# A minibinder for a Desulfomicrobium HPt domain

A tyrosine, with its broad aromatic ring and polar tip, marked one edge of the binding site on this target, an HPt domain-containing protein from Desulfomicrobium. The binder was a 64-residue miniprotein that met the site with two helices. Nothing was tested at the bench, so every structure and every change in binding described here is a model's prediction.

Target sequence: MILRDGISPKKEYDVENSLERRVLDHLCRVYGLGLEEVRELYAIGRDTVGGTLGSLEEAQAREDWAGMADAAHMLKGTLFNMGLQELGEAARNLEMAAKEARTAEARRLHAELGLQLKEFRVPAAGA

Starting binder: MTPAQKALRTFAELYIKNVEKNGYDRPDKAETEKKLETLLKAAEKLGDEELAEKIREALEEVRA

Computed backbone of the complex, before any changes:
């Protein structure tokens, strides 16, 4: 028996790599470069996203809402530059919530972004 | 400024700010240096000398 909600077979074919492929395609188009060259730029963008997510976590833990707004601003710019339009807009919403002291909303938006960007987190030490 | 130059400038400036915020605490100084060298080569290829100089300054900070 197959559940309708669990039968999104079209999603099974690409789910795990969809963000990476979207970013690589975007970078190739923007820079007019081949895939090997843009993979280096992708690694840089990925590192920036991961570091900025860490900064968001630190700012939230300290209740440093100005710091959270700054980190969200950096995340917004990086995500837009990587061609991830919807995620960049989410980071903008987080930036604004933090700036406007809408702290419950900022916490929810941070959690949602973290889930959507989890493939960009620095891998846990495998050991 | 071309779209590629504008995109690279944003990319590099955000990466450099991220590196500066975390300082020496990044787990791999050599990897950071390599990434800055990649950005420098791209800036030079695109003819953005102002960005290239900013990246060179960041490299000096990492190497110090």
């Amino acid at each position: 028996m197959i559940l309708r909600d669990g039968i999104s077979p079209k999603k099974e074919y690409d789910v795990e790599n969809s963000l990476e492929r979207r970013v690589l395609d975007h970078l190739c188009r923007v820079y007019g470069l081949g895939l090997e060259e843009v993979r280096e730029l992708y690694a840089i963008g990925r590192d920036t996203v991961g570091g900025t997510l860490g900064s968001l976590e630190e700012a939230q833990a300290r209740e440093d809402w100005a710091g959270m707004a700054d980190a969200a601003h950096m995340l917004k710019g990086t995500l837009f530059n990587m061609g991830l339009q919807e995620l960049g807009e989410a980071a903008r919403n987080l930036e604004m919530a933090a700036k406007e002291a809408r702290t419950a909303e900022a916490r929810r938006l941070h959690a949602e972004l973290g889930l959507q960007l989890k493939e960009f987190r620095v891998p846990a030490a495998g050991a | 400024m071309t779209p590629a130059q504008k995109a690279l400038r944003t990319f590099a400036e955000l990466y450099i700010k991220n590196v500066e915020k975390n300082g020496y605490d990044r787990p791999d100084k050599a990897e950071t240096e390599k990434k800055l060298e990649t950005l420098l080569k791209a800036a030079e290829k695109l003819g953005d000398e102002e960005l290239a100089e900013k990246i060179r300054e960041a490299l000096e900070e990492v190497r110090a």

The tyrosine was the target's Y31. From there the site ran across a helix bearing L41, I44 and D47 to a neighboring helix bearing M74 and N81. Each mutant was made from the best design so far, called the incumbent, and compared with it.

## The central face and its rim

The first mutant combined F11S and N18P in helix 1, and its predicted affinity fell. The binder's F11 had rested against the target's L41, I44, G45, N81 and M82, and its N18 against the target's T48. Neither replacement kept a steady contact, and the pose shifted. The binder's A42 reached the target's L41, while its A7 lost a backbone hydrogen bond to the target's N81. Serine cannot fill the space of a phenyl ring and proline disrupts helices, so either mutation could have been responsible.

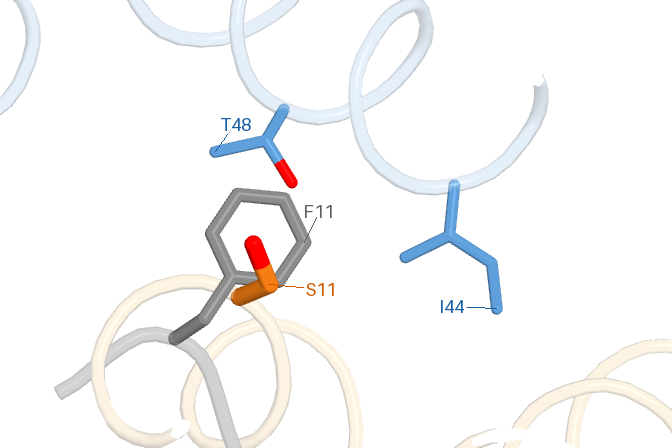
F11S near the target's I44 and T48, with the old binder laid onto the new pose; in the close-ups the old side chain is gray, the new one orange and the target's residues blue. Each close-up shows one of several predicted models, with close polar atoms joined by dashes; the discussion ignores those that don't recur across predictions.

For the binder carrying K35H, in helix 2, association with the target was predicted to be favored over the incumbent. The lysine had lain against the target's I44 and D47 and formed a salt bridge with the latter. Histidine kept the I44 contact and hydrogen-bonded to D47 instead. A compact, less flexible side chain may have suited this meeting of nonpolar and acidic surface. The mutant became the incumbent, although the binder's E31 now sat close to the like charge of the target's D47.

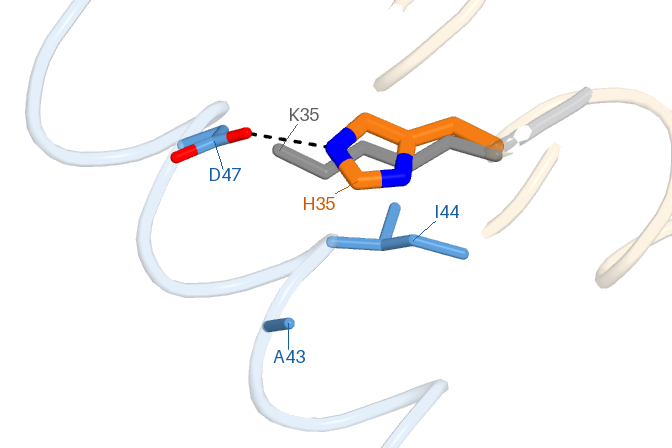
K35H beside the target's A43, I44 and D47.

Together, K17M in helix 1 and E31V in helix 2 strengthened predicted binding. The binder's K17 had only grazed the target's M74, whereas methionine settled against it. Valine at binder position 31 hardly reached the target's D47, but it removed the neighboring negative charge. The binder's T10 also gained contact with the target's N81, and its H35 with the target's D47. Better nonpolar contact and less repulsion were both plausible causes, and their shares could not be separated. Both mutations were carried forward.

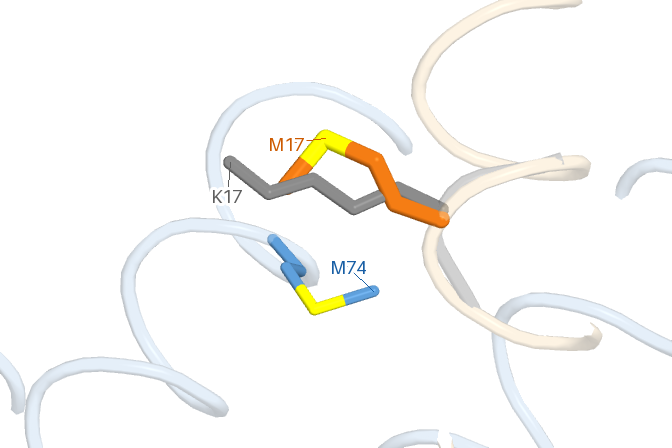
K17M beside the target's M74.

There was reason to expect that L39A, in helix 2, made binding much weaker. The leucine had leaned on the target's I44, and with alanine there was no longer a reliable model of the complex. A methyl group was probably too small to cover the isoleucine or to support the binder's own helix packing. The incumbent stayed.

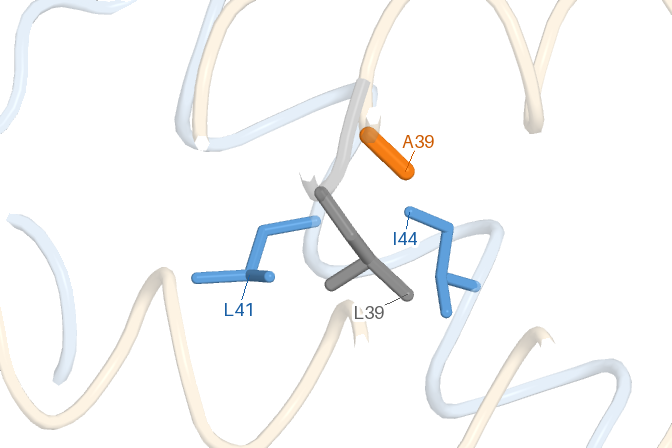
L39A near the target's L41 and I44.

## Around the target's Y31 and I44

With A7K in helix 1, the binder's computed affinity dropped. Alanine had touched the target's Y31 and made a backbone hydrogen bond to its N81. Lysine lay against the target's V30 and Y31 without that bond, while the binder's K45 picked up the target's L33. The added contacts did not help, perhaps because a long, charged chain fitted poorly where the helix approached the target closely.

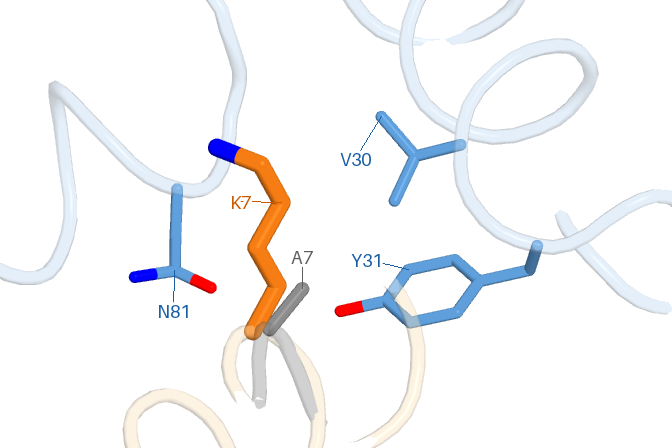
A7K among the target's V30, Y31 and N81.

For the mutant carrying Y15F in helix 1 and L39K in helix 2, modelled association was strongly disfavored relative to the incumbent. Both original residues had contacted the target's I44, and the mutant could not be placed on the target with confidence. Y15F removed only a hydroxyl, whereas L39K put a charge at a nonpolar contact. The earlier L39A result made the loss of leucine the likelier cause, but Y15F was never tested alone.

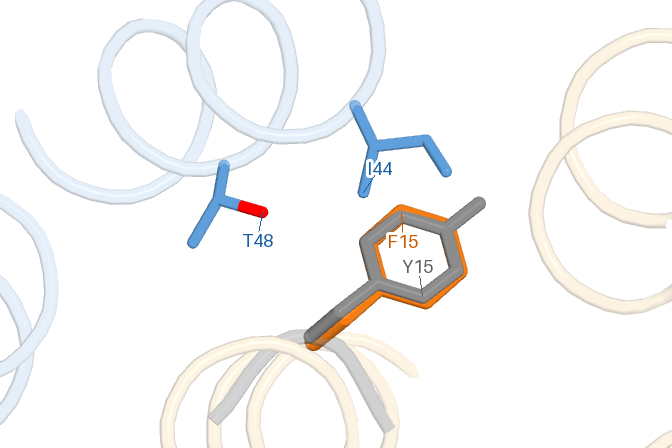
Y15F near the target's I44 and T48, with the mutant laid onto the earlier design's pose.

L8G, in helix 1, greatly weakened predicted binding. The leucine had both nestled against the target's Y31 and hydrogen-bonded to it through the backbone. Glycine kept only the bond. The binder's A4 and A7 also came away from that tyrosine, and its H35 no longer rested on the target's D47. Removing the side chain, and making the helix more flexible, seemed to loosen the surrounding interface.

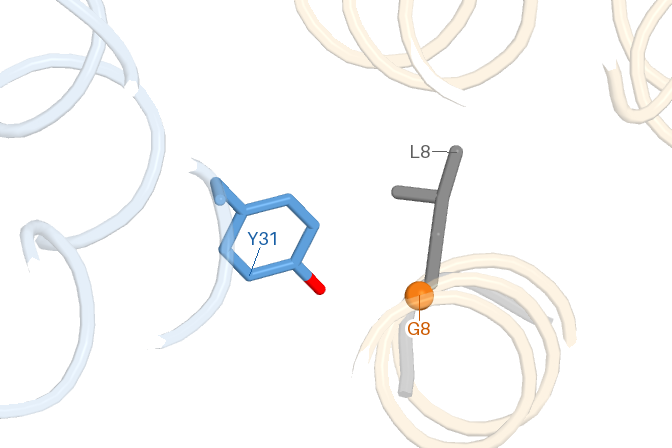
L8G beside the target's Y31.

L8P was likewise expected to make binding much weaker. Proline held neither the leucine's side-chain contact with the target's Y31 nor its backbone hydrogen bond. It lacks an amide hydrogen and tends to bend a helix. Taken with the glycine mutant, this suggested that the position needed a substantial nonpolar side chain on a regular helix.

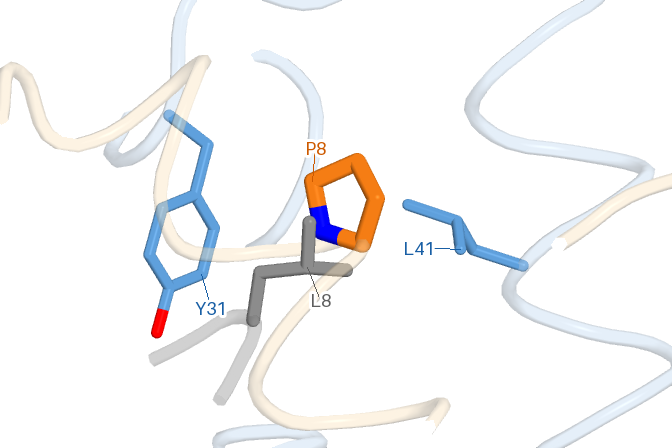
L8P near the target's Y31 and L41.

## Helix 2 along the target's E40 to D47

When H35K restored the starting lysine, predicted affinity fell sharply. By now the histidine lay across the target's A43, I44 and D47 and hydrogen-bonded to D47. Lysine regained the salt bridge but otherwise touched only I44. This agreed with the earlier swap and suggested that the ring's snug fit was worth more than an exposed charge pair. The incumbent kept its histidine.

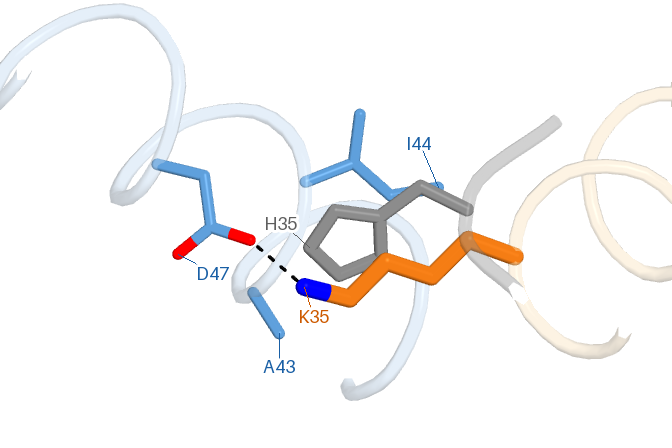
H35K beside the target's A43, I44 and D47.

For the binder carrying T38E, computed association was far less favorable than for the incumbent. Threonine had sat against the target's I44, and the glutamate mutant had no dependable pose. A likely reason was that it brought a negative charge near the target's E40 and the nonpolar L41 and I44.

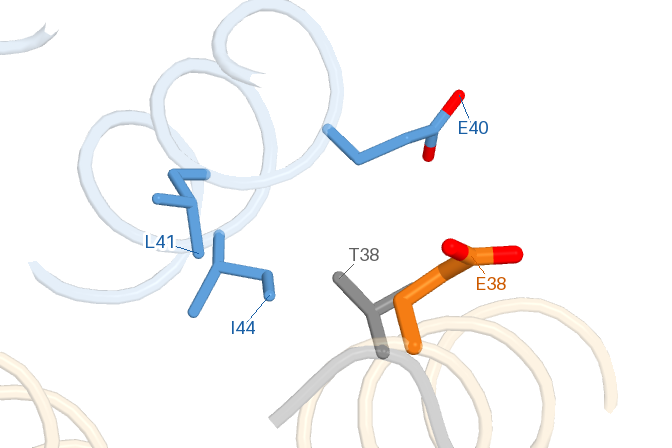
T38E near the target's E40, L41 and I44.

T38F left predicted binding about unchanged. The ring traded threonine's contact with the target's I44 for contacts with its E40 and L41. The binder's H35 gained a hydrogen bond to the target's E40 but stopped resting on its D47, and the binder's A7 gained a backbone hydrogen bond to the target's Y31. Since a bulky neutral residue was tolerated, glutamate's problem was probably charge rather than size. The incumbent retained threonine.

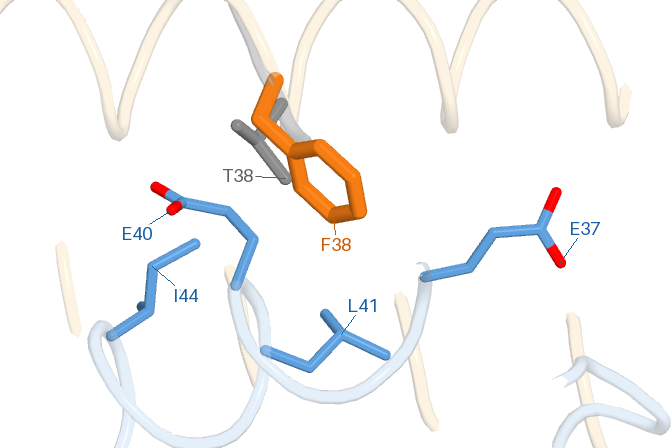
T38F among the target's E37, E40, L41 and I44.

## Helix 1 and the edges of the site

There was reason to expect that N22S, in helix 1, made binding neither stronger nor weaker. Asparagine had only brushed the target's G51 and S55, and the shorter serine made no lasting contact. Here too, the binder's A7 gained a backbone hydrogen bond to the target's Y31. There was apparently little to lose at this edge, and the mutation was not kept.

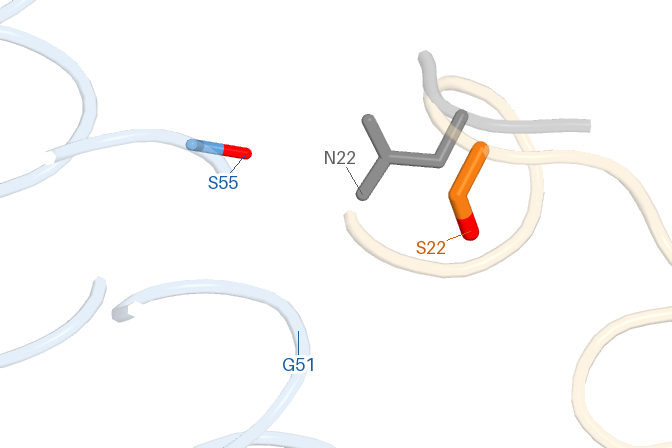
N22S near the target's G51 and S55.

With A4N, near the start of helix 1, modelled affinity dropped steeply. Alanine had sat against the target's Y31. Asparagine instead touched the target's V30 and hydrogen-bonded to its backbone. The binder's K45 reached the target's L33, but its L8 lost the backbone bond to Y31, and its H35 no longer lay against the target's D47. The larger, polar side chain seemed to gain its bond at the expense of the helix's seating on the tyrosine.

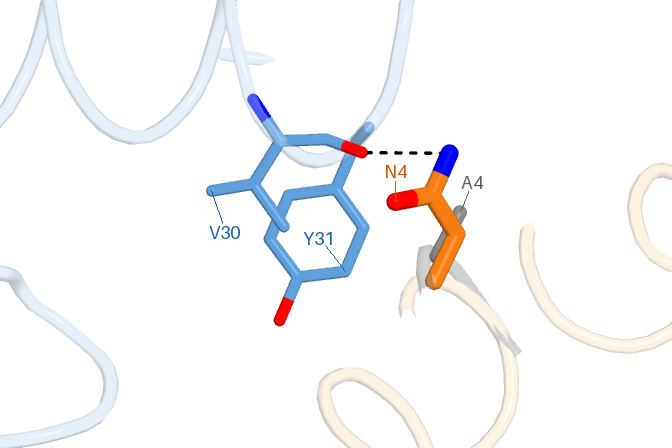
A4N beside the target's V30 and Y31.

For the binder carrying T10S, in helix 1, predicted association was favored over the incumbent. Threonine had simply touched the target's N81, whereas serine hydrogen-bonded to it. The binder's A7 gained a backbone bond to the target's Y31, and its L14 lost contact with the target's T78. Dropping the methyl group may have freed the hydroxyl to face the asparagine. This mutant became the incumbent.

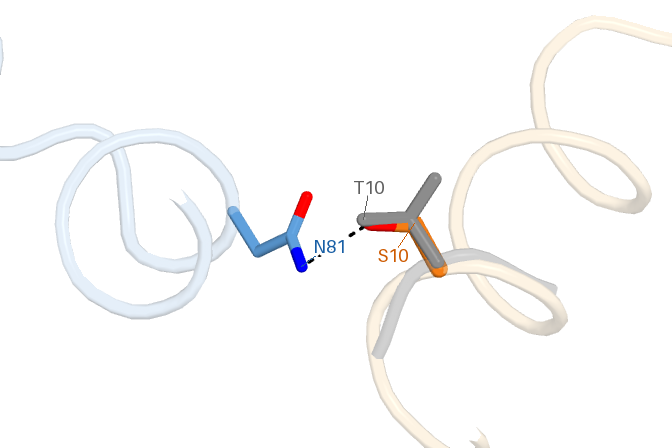
T10S beside the target's N81.

A4E greatly weakened computed binding. Where alanine had fitted against the target's Y31, glutamate only skimmed that residue and V30. As with asparagine, a larger polar side chain appeared unable to replace a small nonpolar one beside the ring.

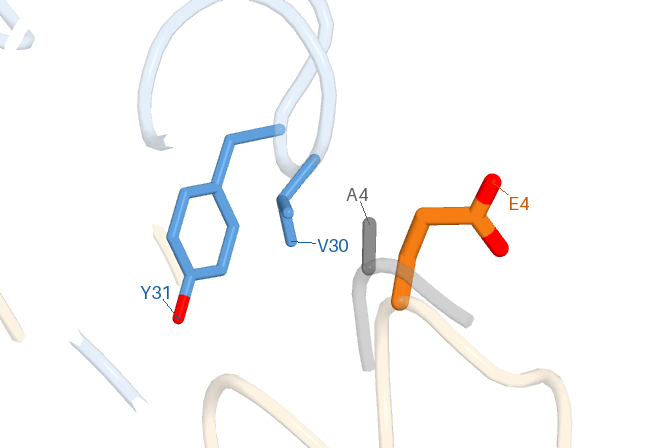
A4E beside the target's V30 and Y31.

K21R, in helix 1, was expected to make no real difference to binding. Lysine had made glancing contacts with the target's S55, G67, D70 and A71, and arginine made similarly faint ones with its D70, A71 and M74. The charge was conserved and neither residue engaged firmly, which may explain the tie. The incumbent kept lysine.

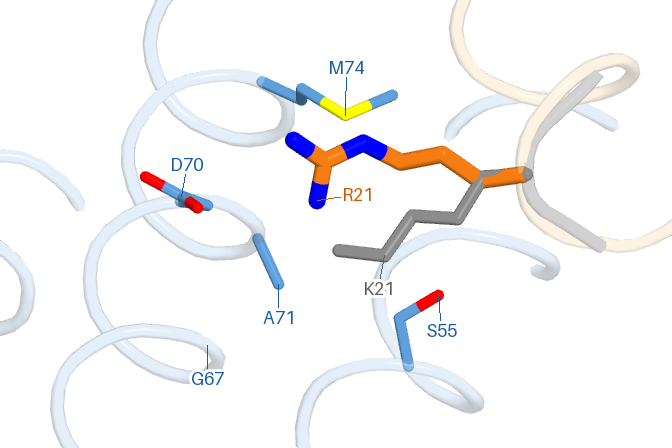
K21R near the target's S55, G67, D70, A71 and M74.

When the binder carried V31K, in helix 2, its predicted affinity declined. Valine had scarcely met the target's D47, while lysine formed a salt bridge with it. Elsewhere, the binder's N22 lost a hydrogen bond that it had by then made with the target's S55. Exposed salt bridges often contribute little, but the contacts did not clearly explain the decline. Valine was retained.

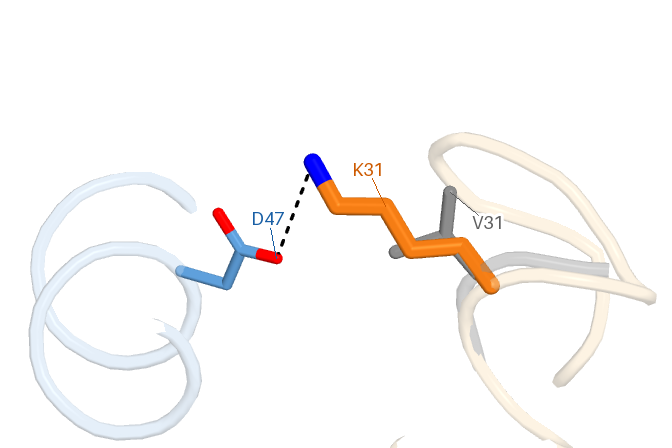
V31K beside the target's D47.

## What the site favored

The best design carried T10S, K17M, E31V and K35H. It had a confidently modelled interface and was predicted to bind far better than the starting binder.

Final binder: MTPAQKALRSFAELYIMNVEKNGYDRPDKAVTEKHLETLLKAAEKLGDEELAEKIREALEEVRA

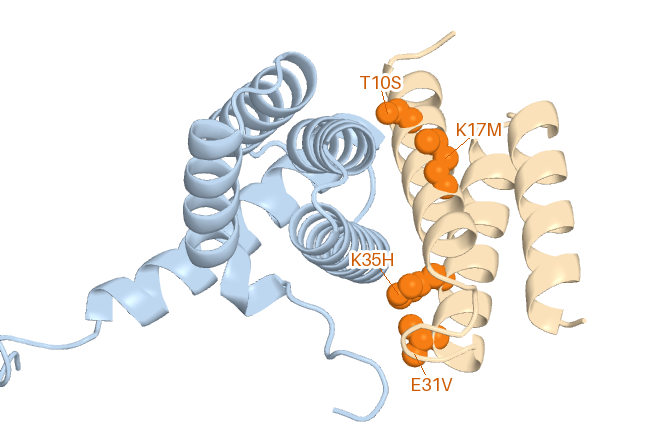
The final complex, with the target in pale blue, the binder in pale orange and the side chains that differ from the start as orange spheres.

The predictions favored a close nonpolar fit around the target's Y31 and I44. At the tyrosine, that meant alanines at binder positions 4 and 7 and leucine at 8. Around the isoleucine, it meant keeping the binder's L39 and a neutral residue at 38. The binder's aromatic F11 and Y15 also covered this patch, though neither was mutated alone.

On the polar rim, the predictions favored histidine at binder position 35 against the target's D47, and serine at 10 against its N81. Methionine at 17, facing the target's M74, and valine at 31 were favored as a pair. Binder positions 21 and 22 tolerated the conservative mutations tried. The final model also held salt bridges from the binder's R26 and K45 to the target's E58 and E37, respectively, whose value was untested.

The predictions argued against larger polar residues at binder positions 4 and 7, glycine or proline at 8, loss of leucine at 39, and an acid at 38. They also disfavored lysine at 31 or 35, even though both made a salt bridge with the target's D47.